# Varying a nanobody against an acyl carrier protein

The target was an acyl carrier protein from an unclassified Roseateles, a member of a family that shuttles acyl chains between enzymes. The site was a largely helical surface mixing hydrophobic side chains with glutamates.

Target sequence: MSTTTTEISQTLKTCLSGLAQGGAEVDLVNEDTNLFDVGIDSMNMTELVLRIEERFGLMLMPEELSADLFTRYGRLVDFVQRKLTHE

Starting nanobody: QVQLQESGGGLVQAGGSLRLSCAASGTSFKDAYLGWYRQAPGKEREFVATINIRGRTYYADSVKGRFTISRDNAKNTVYLQMNSLKPEDTAVYYCAVAALQRGEEPGFKVYWGQGTQVTVSS

The predicted pose of the binder on its target:
Amino acid sequence: MSTTTTEISQTLKTCLSGLAQGGAEVDLVNEDTNLFDVGIDSMNMTELVLRIEERFGLMLMPEELSADLFTRYGRLVDFVQRKLTHE
Amino acid sequence: QVQLQESGGGLVQAGGSLRLSCAASGTSFKDAYLGWYRQAPGKEREFVATINIRGRTYYADSVKGRFTISRDNAKNTVYLQMNSLKPEDTAVYYCAVAALQRGEEPGFKVYWGQGTQVTVSS
Repeated sequence: MSTTTTEISQTLKTCLSGLAQGGAEVDLVNEDTNLFDVGIDSMNMTELVLRIEERFGLMLMPEELSADLFTRYGRLVDFVQRKLTHE
Repeated sequence: QVQLQESGGGLVQAGGSLRLSCAASGTSFKDAYLGWYRQAPGKEREFVATINIRGRTYYADSVKGRFTISRDNAKNTVYLQMNSLKPEDTAVYYCAVAALQRGEEPGFKVYWGQGTQVTVSS
């Protein structure tokens, strides 16, 4: 079954749930949101990455974890879409 | 300051084996994603293998079944066991470490070794 951008975003928001300590509203996350501004930090980044791998059935590689993958939510959604289509 | 030191490369006959090591200082592998990449002459750097924080592994199709990645967090070292080597495995092999940054910069930073040459002769 093909996974739409909307479905990917819904699943990513479930991965974020409970990690954004400090009361950030996951439903207010949009494509321009910097995840580090809404409560993702070094203490919960590992759990986020592991949730993404588990929920989507994918593996992140070291080179993919670099740069600004988490500084713009839309980039993360696009990344997951590419991984699921093997692009 | 993070430093990566690779070892174990060399010249080997086709069908032979090598074991690469990459030891790190200045960071901890406990919460790090580790991997190996390679670059053959005239080609772009390509993914070889990775091992995640929980020990799950993933391999490029070209090496699956022949190469094994492993980690020793106590020694801050990642290994690549390369068996049944072929001439097309000839490349410079790089370890890659995606580790959480200390201080106020959040997220992972990717560190690369300087590379170790593997040459497989027919």

All structures and shifts in binding were computed, and none was checked by experiment. Numbering runs sequentially along each chain, without an antibody scheme. Changes were always in the nanobody, and each variant was compared with the baseline, the best design up to that point.

## 1. Asn52→Arg + Gln101→Asn

Asn52, in CDR2, hydrogen-bonded to target Glu53 and lay against Met59; Gln101, in CDR3, grazed target Ser42. Predicted binding was much weaker. The variant could not be placed reliably on the target, so its contacts were unknown. Arginine may have been too long for a spot that suited a short amide.

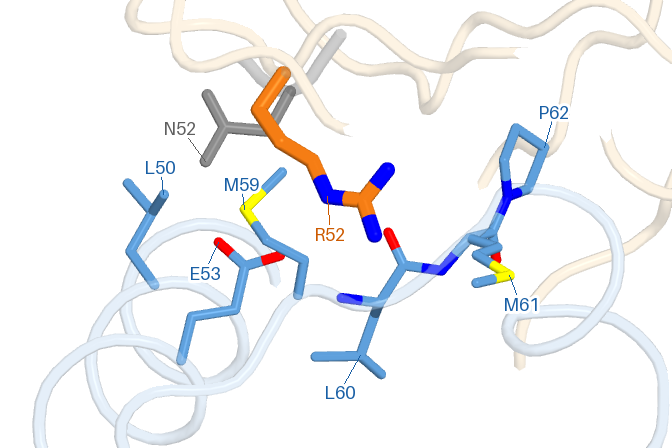
Asn52→Arg, overlaid on the earlier pose near target Glu53 and Met59, with the old side chain gray, the new one orange and target residues blue. The close-ups each come from a single predicted structure, whose polar contacts are dashed; the description keeps to bonds found in a majority of the models.

## 2. Gly35→Glu + Thr50→Gln

Gly35 in CDR1 and Thr50 in CDR2 only brushed the target's Met59–Pro62 stretch. Predicted binding was essentially unchanged. Gln50 met target Met59 and hydrogen-bonded to the Leu60 backbone, while Glu35 reached Pro62. Those gains may have been offset because Glu35 sat near the like-charged target Glu63, which the binder's Tyr37 no longer contacted.

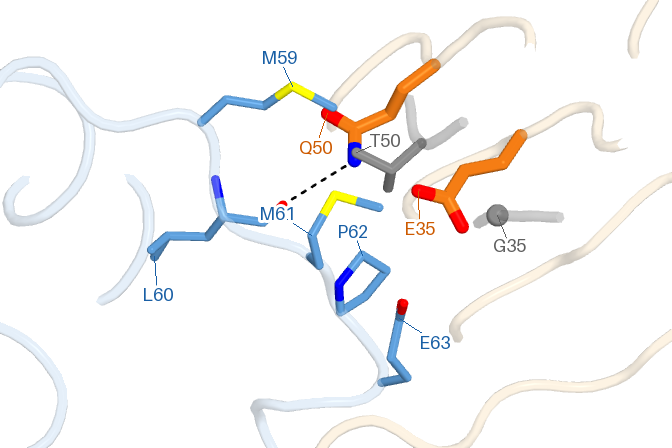
Gly35→Glu + Thr50→Gln beside target Met59 through Glu63.

## 3. Leu100→Ala + Val110→Leu

In CDR3, Leu100 rested on target Met45, and Val110 on Pro62 and Glu63. The pair was expected to enhance affinity and became the baseline. Leu110 extended to target Ser66, while Ala100 made only light contact. The binder's Phe108 gained target Val49 and Phe70, and its Arg54 formed a salt bridge with Glu47. Trimming one side chain and lengthening the other may have seated the loop better.

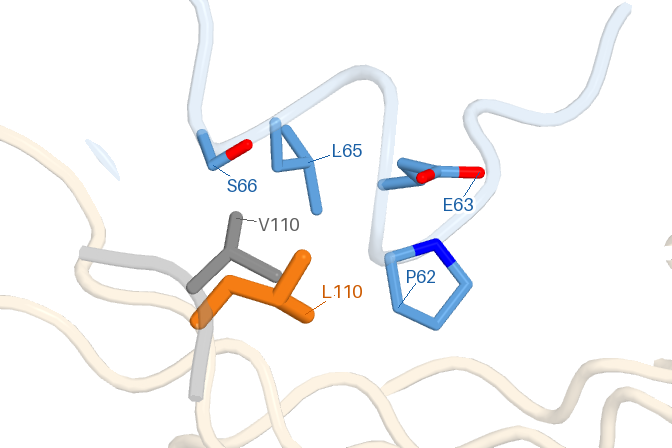
Val110→Leu with target Pro62, Glu63, Leu65 and Ser66.

## 4. Ala98→Leu + Phe108→Leu

Ala98, also in CDR3, touched target Pro62 and Leu65, and Phe108 spanned Met45, Val49, Leu65 and Phe70. This variant was expected to be a much weaker binder. Leu98 found no new partners, and Leu108 reached only target Met45 and Thr46. Leucine probably could not cover the hydrophobic patch as the ring had.

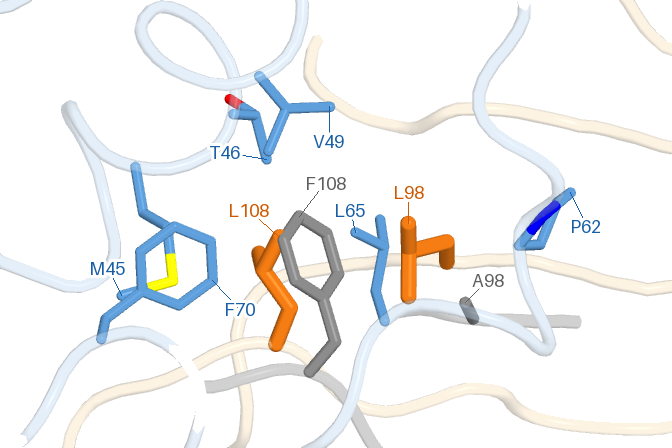
Ala98→Leu + Phe108→Leu among target Met45, Val49, Pro62, Leu65 and Phe70.

## 5. Arg54→Val + Arg56→Asn

In CDR2, Arg54 paired with target Glu47 and leaned on Leu50, while Arg56 touched Met59 and hydrogen-bonded to the Leu58 backbone. Predicted binding held about level. Both polar interactions disappeared, but the replacements kept target Leu50 and Met59, suggesting that this packing mattered more than the charges.

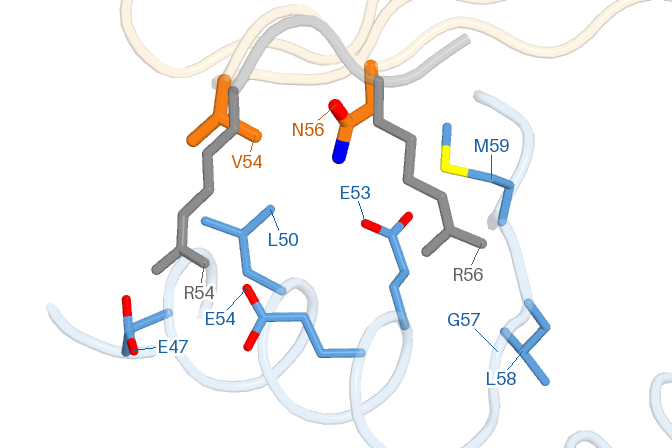
Arg54→Val + Arg56→Asn near target Glu47, Leu50, Leu58 and Met59.

## 6. Gly35→Phe + Thr50→Arg + Arg56→Leu

Gly35 and Thr50 lay lightly against the target around Pro62, and Arg56 contacted Leu58 and Met59. Together the changes were expected to reduce affinity sharply. Phe35 met target Pro62 and Arg50 formed a salt bridge with Glu53, but Leu56 had no lasting contact. The binder's Tyr33 lost its hydrogen bond to Glu53 and Tyr37 left Glu63, so the new side chains may have displaced existing interactions.

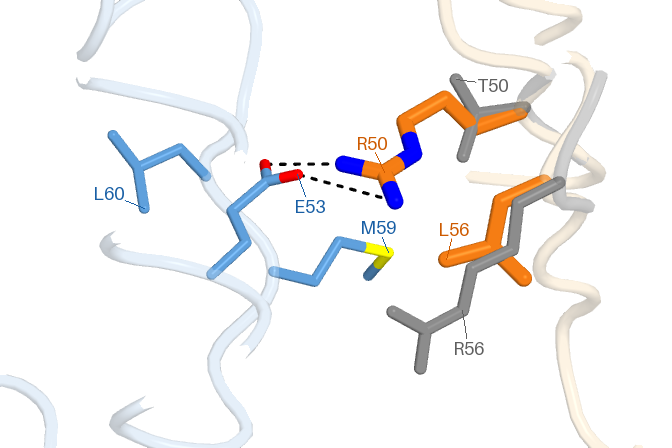
Thr50→Arg + Arg56→Leu near target Glu53, Met59 and Leu60, with the old binder overlaid on the new pose.

## 7. Tyr33→Ile + Thr50→Trp

Tyr33, in CDR1, covered target Val49, Glu53 and Leu65 and hydrogen-bonded to Glu53; Thr50 skimmed Met59, Leu60 and Pro62. Binding was predicted to be far weaker. Ile33 retained only target Leu65. Trp50 spread along Met59–Pro62, but the binder's Asn52 and Arg56 came off Met59. The added bulk apparently did not make up for the ring lost at 33.

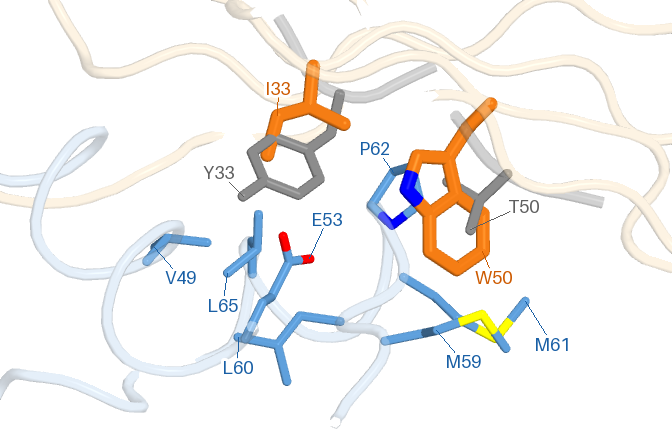
Tyr33→Ile + Thr50→Trp facing target Val49, Glu53, Met59–Pro62 and Leu65.

## 8. Tyr33→Trp + Ala98→Lys

Tyr33, hydrogen-bonded to target Glu53, shared Leu65 with Ala98, which also touched Pro62. A large drop in affinity was predicted. Trp33 kept the hydrogen bond and added target Thr46, and Lys98 bonded to the backbone of Pro62 and Leu65. However, the binder's Phe108 lost Val49. Two larger side chains may have crowded this hydrophobic surface, with lysine also bringing a poorly compensated charge.

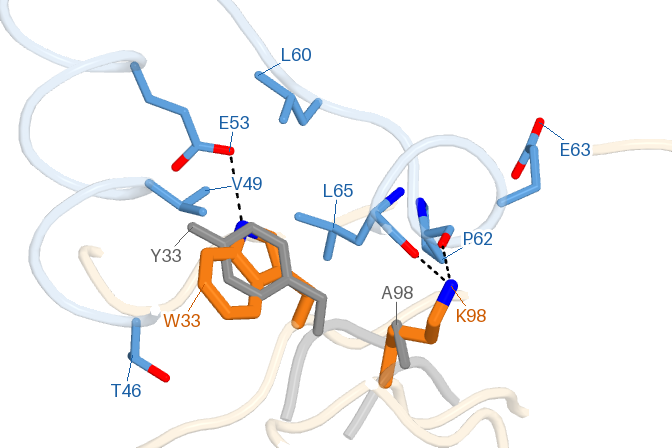
Tyr33→Trp + Ala98→Lys around target Thr46, Glu53, Pro62 and Leu65.

## 9. Tyr33→Phe + Arg102→Glu

Tyr33 offered its hydroxyl to target Glu53, while Arg102 in CDR3 had no consistent partner. Predicted binding was stronger, and both changes entered the baseline. Phe33 gave up the hydrogen bond and sat among target Thr46, Val49, Leu50 and Leu65. The binder's Asn52 gained Leu50, and Glu102 touched Ser42. A plain ring probably suited this largely nonpolar surface, though Glu102 may have contributed.

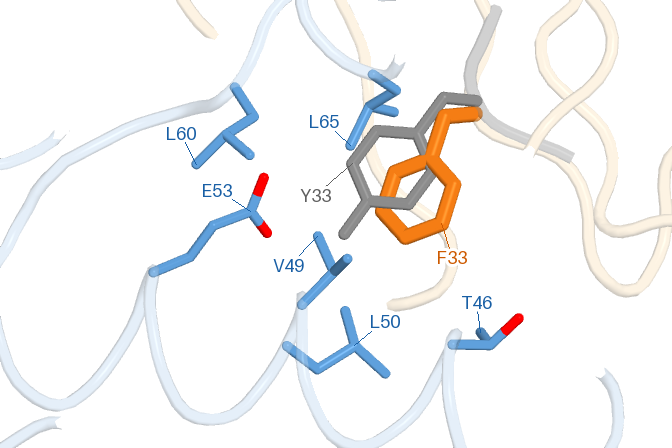
Tyr33→Phe with target Thr46, Val49, Leu50, Glu53 and Leu65.

## 10. Asn52→His + Gln101→Leu

Asn52 now fitted against target Leu50 and Met59 while bonding to Glu53; Gln101 remained at the edge of Ser42. The result was expected to be a far weaker binder. His52 merely grazed target Leu50, and the binder's Arg54 lost its salt bridge to Glu47. Leu101 stayed peripheral, which pointed to the loss of asparagine as the likelier cause.

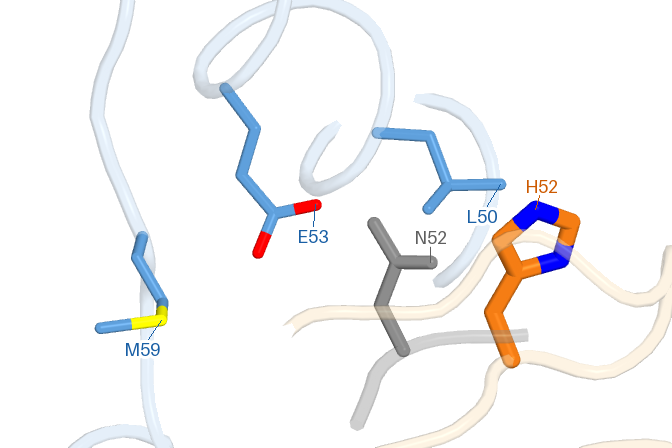
Asn52→His beside target Leu50, Glu53 and Met59.

## 11. Thr57→Leu + Phe108→Met

Thr57 in CDR2 brushed target Met59, and Phe108 contacted Met45, Thr46, Val49, Leu65 and Phe70. These changes were expected to reduce affinity. Leu57 remained marginal, while Met108 kept only target Met45 and Leu65. A flexible chain seemed a poor substitute for a broad, rigid ring.

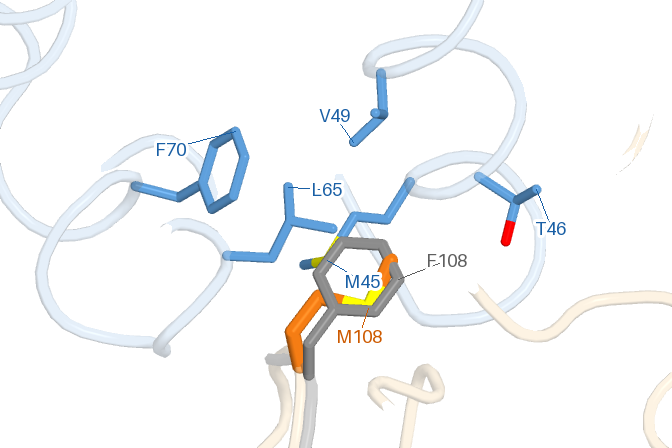
Phe108→Met against target Met45, Thr46, Val49, Leu65 and Phe70.

## 12. Arg56→Ile + Ala100→Tyr

Arg56 lay on target Met59 and at this stage bonded to the Glu53 backbone; Ala100 touched Ser42. Predicted binding was weaker. Tyr100 added target Phe36 and Met45, but Ile56 nearly lost Met59. As with leucine earlier, a branched hydrophobic side chain at 56 failed to hold that methionine, which may have outweighed any gain.

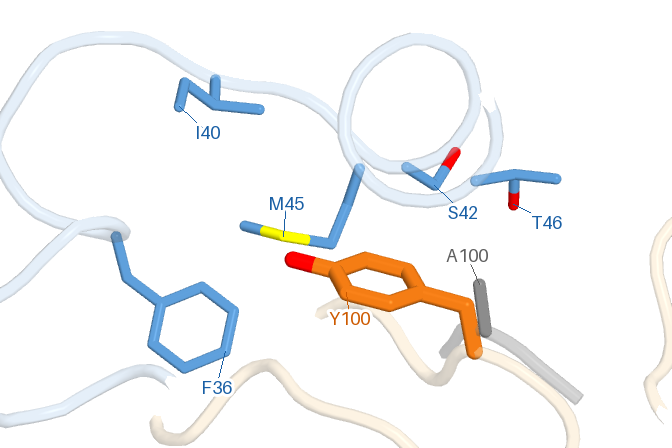
Ala100→Tyr near target Phe36, Ser42 and Met45.

## 13. Gly35→Phe + Ile53→His + Leu110→Tyr

Gly35 lay just off target Pro62, Ile53 in CDR2 touched Thr46, and Leu110 covered Pro62 and Glu63. Affinity was expected to fall steeply. Phe35 contacted target Met61, Pro62 and Leu65, His53 moved to Leu50, and Tyr110 bonded to the Leu65 backbone. Both Tyr110 and the binder's Tyr37 lost Glu63, perhaps because the new rings around Pro62 pushed that segment away.

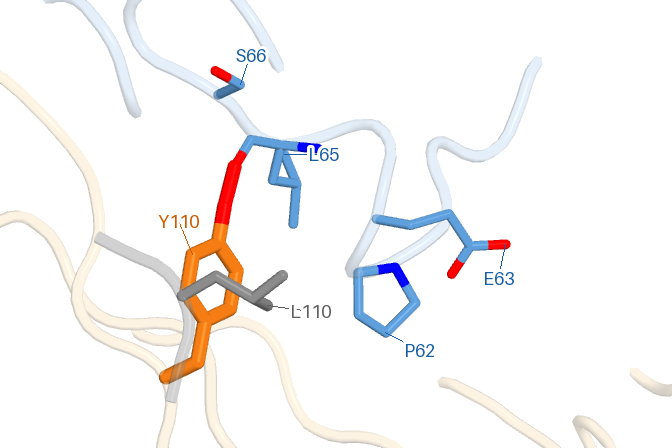
Leu110→Tyr beside target Pro62, Glu63, Leu65 and Ser66.

## 14. Asp31→Ser + Gly35→Val + Pro106→Phe

Asp31 in CDR1 skimmed target Thr46, Gly35 skimmed Pro62, and Pro106 in CDR3 rested on Phe36. Predicted binding was much weaker. Each replacement kept the same partner, with Val35 making fuller contact. The binder's Tyr37 stopped packing on target Pro62 and Glu63 and traded its backbone hydrogen bond for one to the Glu63 side chain. Valine may have disturbed that fit, or losing proline may have loosened CDR3.

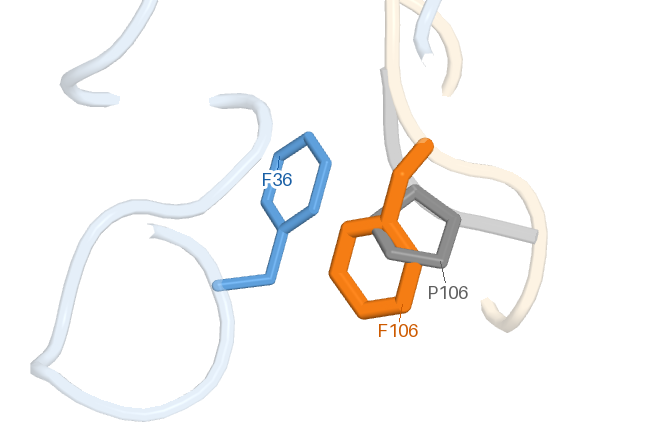
Pro106→Phe against target Phe36.

## 15. Arg54→Lys + Gly107→Trp

Arg54 formed salt bridges with target Glu47 and Glu54 and touched Leu50; Gly107 in CDR3 hovered near Phe36 and Met45. This variant was expected to be a weaker binder. Lys54 kept only target Leu50, while Trp107 reached Leu35, Phe36, Ile40, Met45 and Phe70. The contacts did not readily explain the decline, since losing a salt bridge at 54 had been tolerated before. The loop may have depended on glycine's flexibility.

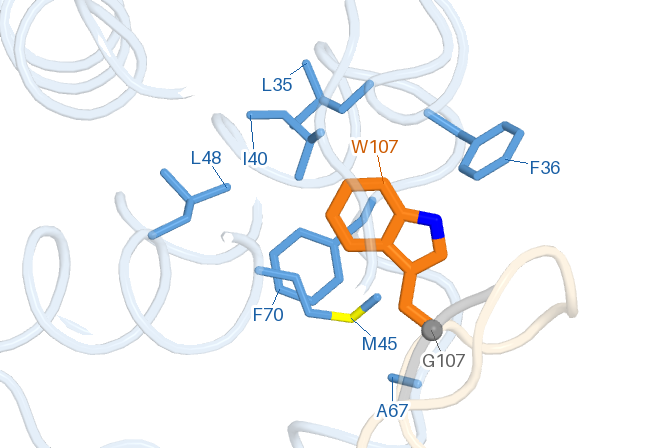
Gly107→Trp among target Leu35, Phe36, Ile40, Met45 and Phe70.

## 16. Phe33→Ser + Gly107→Arg + Phe108→Tyr

Phe33 and Phe108 together covered the target's hydrophobic surface around Val49 and Leu65, with Gly107 at its rim. The combination was expected to reduce affinity. Ser33 and Arg107 made only glancing contacts. Tyr108 hydrogen-bonded to target Thr46 but lost Phe70. Removing the ring at 33 was a plausible main cost.

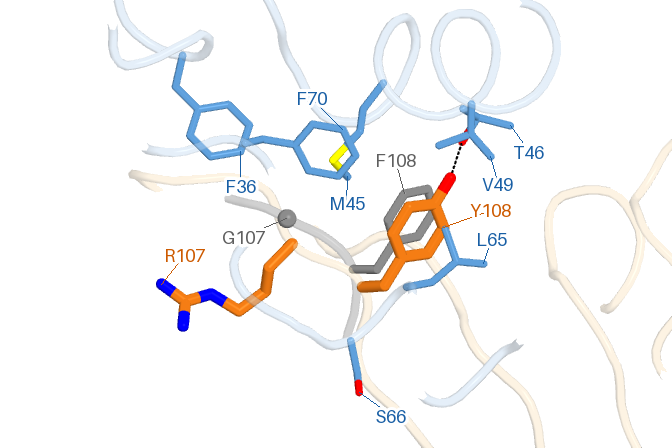
Gly107→Arg + Phe108→Tyr near target Met45, Thr46, Val49, Leu65 and Phe70.

## 17. Phe29→Ile + Ile53→Pro + Glu102→Pro

Phe29 in CDR1 had no regular target contact, Ile53 touched target Thr46, and Glu102 touched Ser42. The three changes were expected to enhance affinity and were carried forward. Pro53 settled on target Leu50, Pro102 only grazed Ser42, and Ile29 stayed clear of the interface. Contacts explained little here; the prolines may have stiffened their loops in a favorable shape.

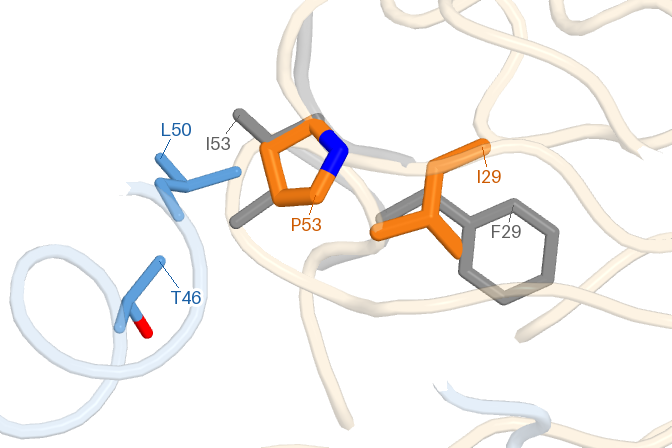
Phe29→Ile + Ile53→Pro, shown with target Thr46 and Leu50.

## 18. Phe33→Leu + Pro53→Phe

Phe33 lay on target Thr46, Val49, Leu50 and Leu65, and Pro53 on Leu50. Predicted binding was weaker. Leu33 shifted toward target Leu60–Pro62, keeping Leu65, while Phe53 took over Thr46, Val49 and Leu50. The binder's Asn52 lost Leu50. A ring supplied from CDR2 apparently could not replace the original arrangement.

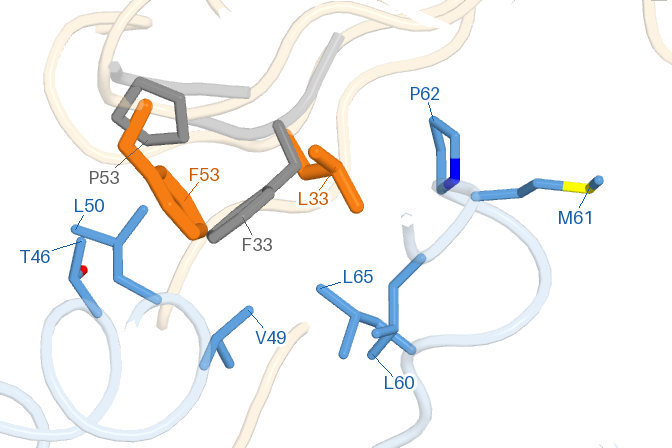
Phe33→Leu + Pro53→Phe across target Thr46, Val49, Leu50, Pro62 and Leu65.

## What the target wants from a binder

The best design was variant 17, carrying Phe29→Ile + Tyr33→Phe + Ile53→Pro + Leu100→Ala + Arg102→Pro + Val110→Leu. It had a confidently modelled interface and was predicted to bind much more strongly than the starting nanobody.

Final sequence: QVQLQESGGGLVQAGGSLRLSCAASGTSIKDAFLGWYRQAPGKEREFVATINPRGRTYYADSVKGRFTISRDNAKNTVYLQMNSLKPEDTAVYYCAVAAAQPGEEPGFKLYWGQGTQVTVSS

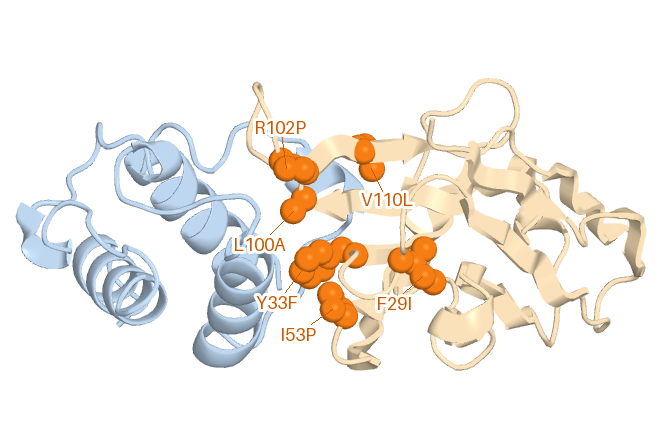
The final complex, with the target pale blue, the binder pale orange and side chains that differ from the start as orange spheres.

No change was tested alone, so each preference is an inference. The predictions favored phenylalanine at binder positions 33 and 108, covering the target's Met45, Val49, Leu50, Leu65 and Phe70. They also favored a short amide at 52, hydrogen-bonded to target Glu53. Around target Pro62 and Glu63, they favored a small residue at 98, leucine at 110 and an undisturbed framework Tyr37. The binder's Phe47, Arg56 and Tyr58 covered target Met59 and Met61. Alanine at 100 and prolines at 53 and 102 accompanied predicted gains, whereas the positive charges at 54 and 56 appeared dispensable.

The predictions disfavored giving up those phenylalanines or Asn52, placing hydrophobic bulk at 35, using branched hydrophobic residues at 56, and putting large side chains at 98 or 107. At 50, glutamine was tolerated, but variants with arginine or tryptophan fared badly. Added contacts and hydrogen bonds often came with weaker predicted binding when the existing fit was disturbed.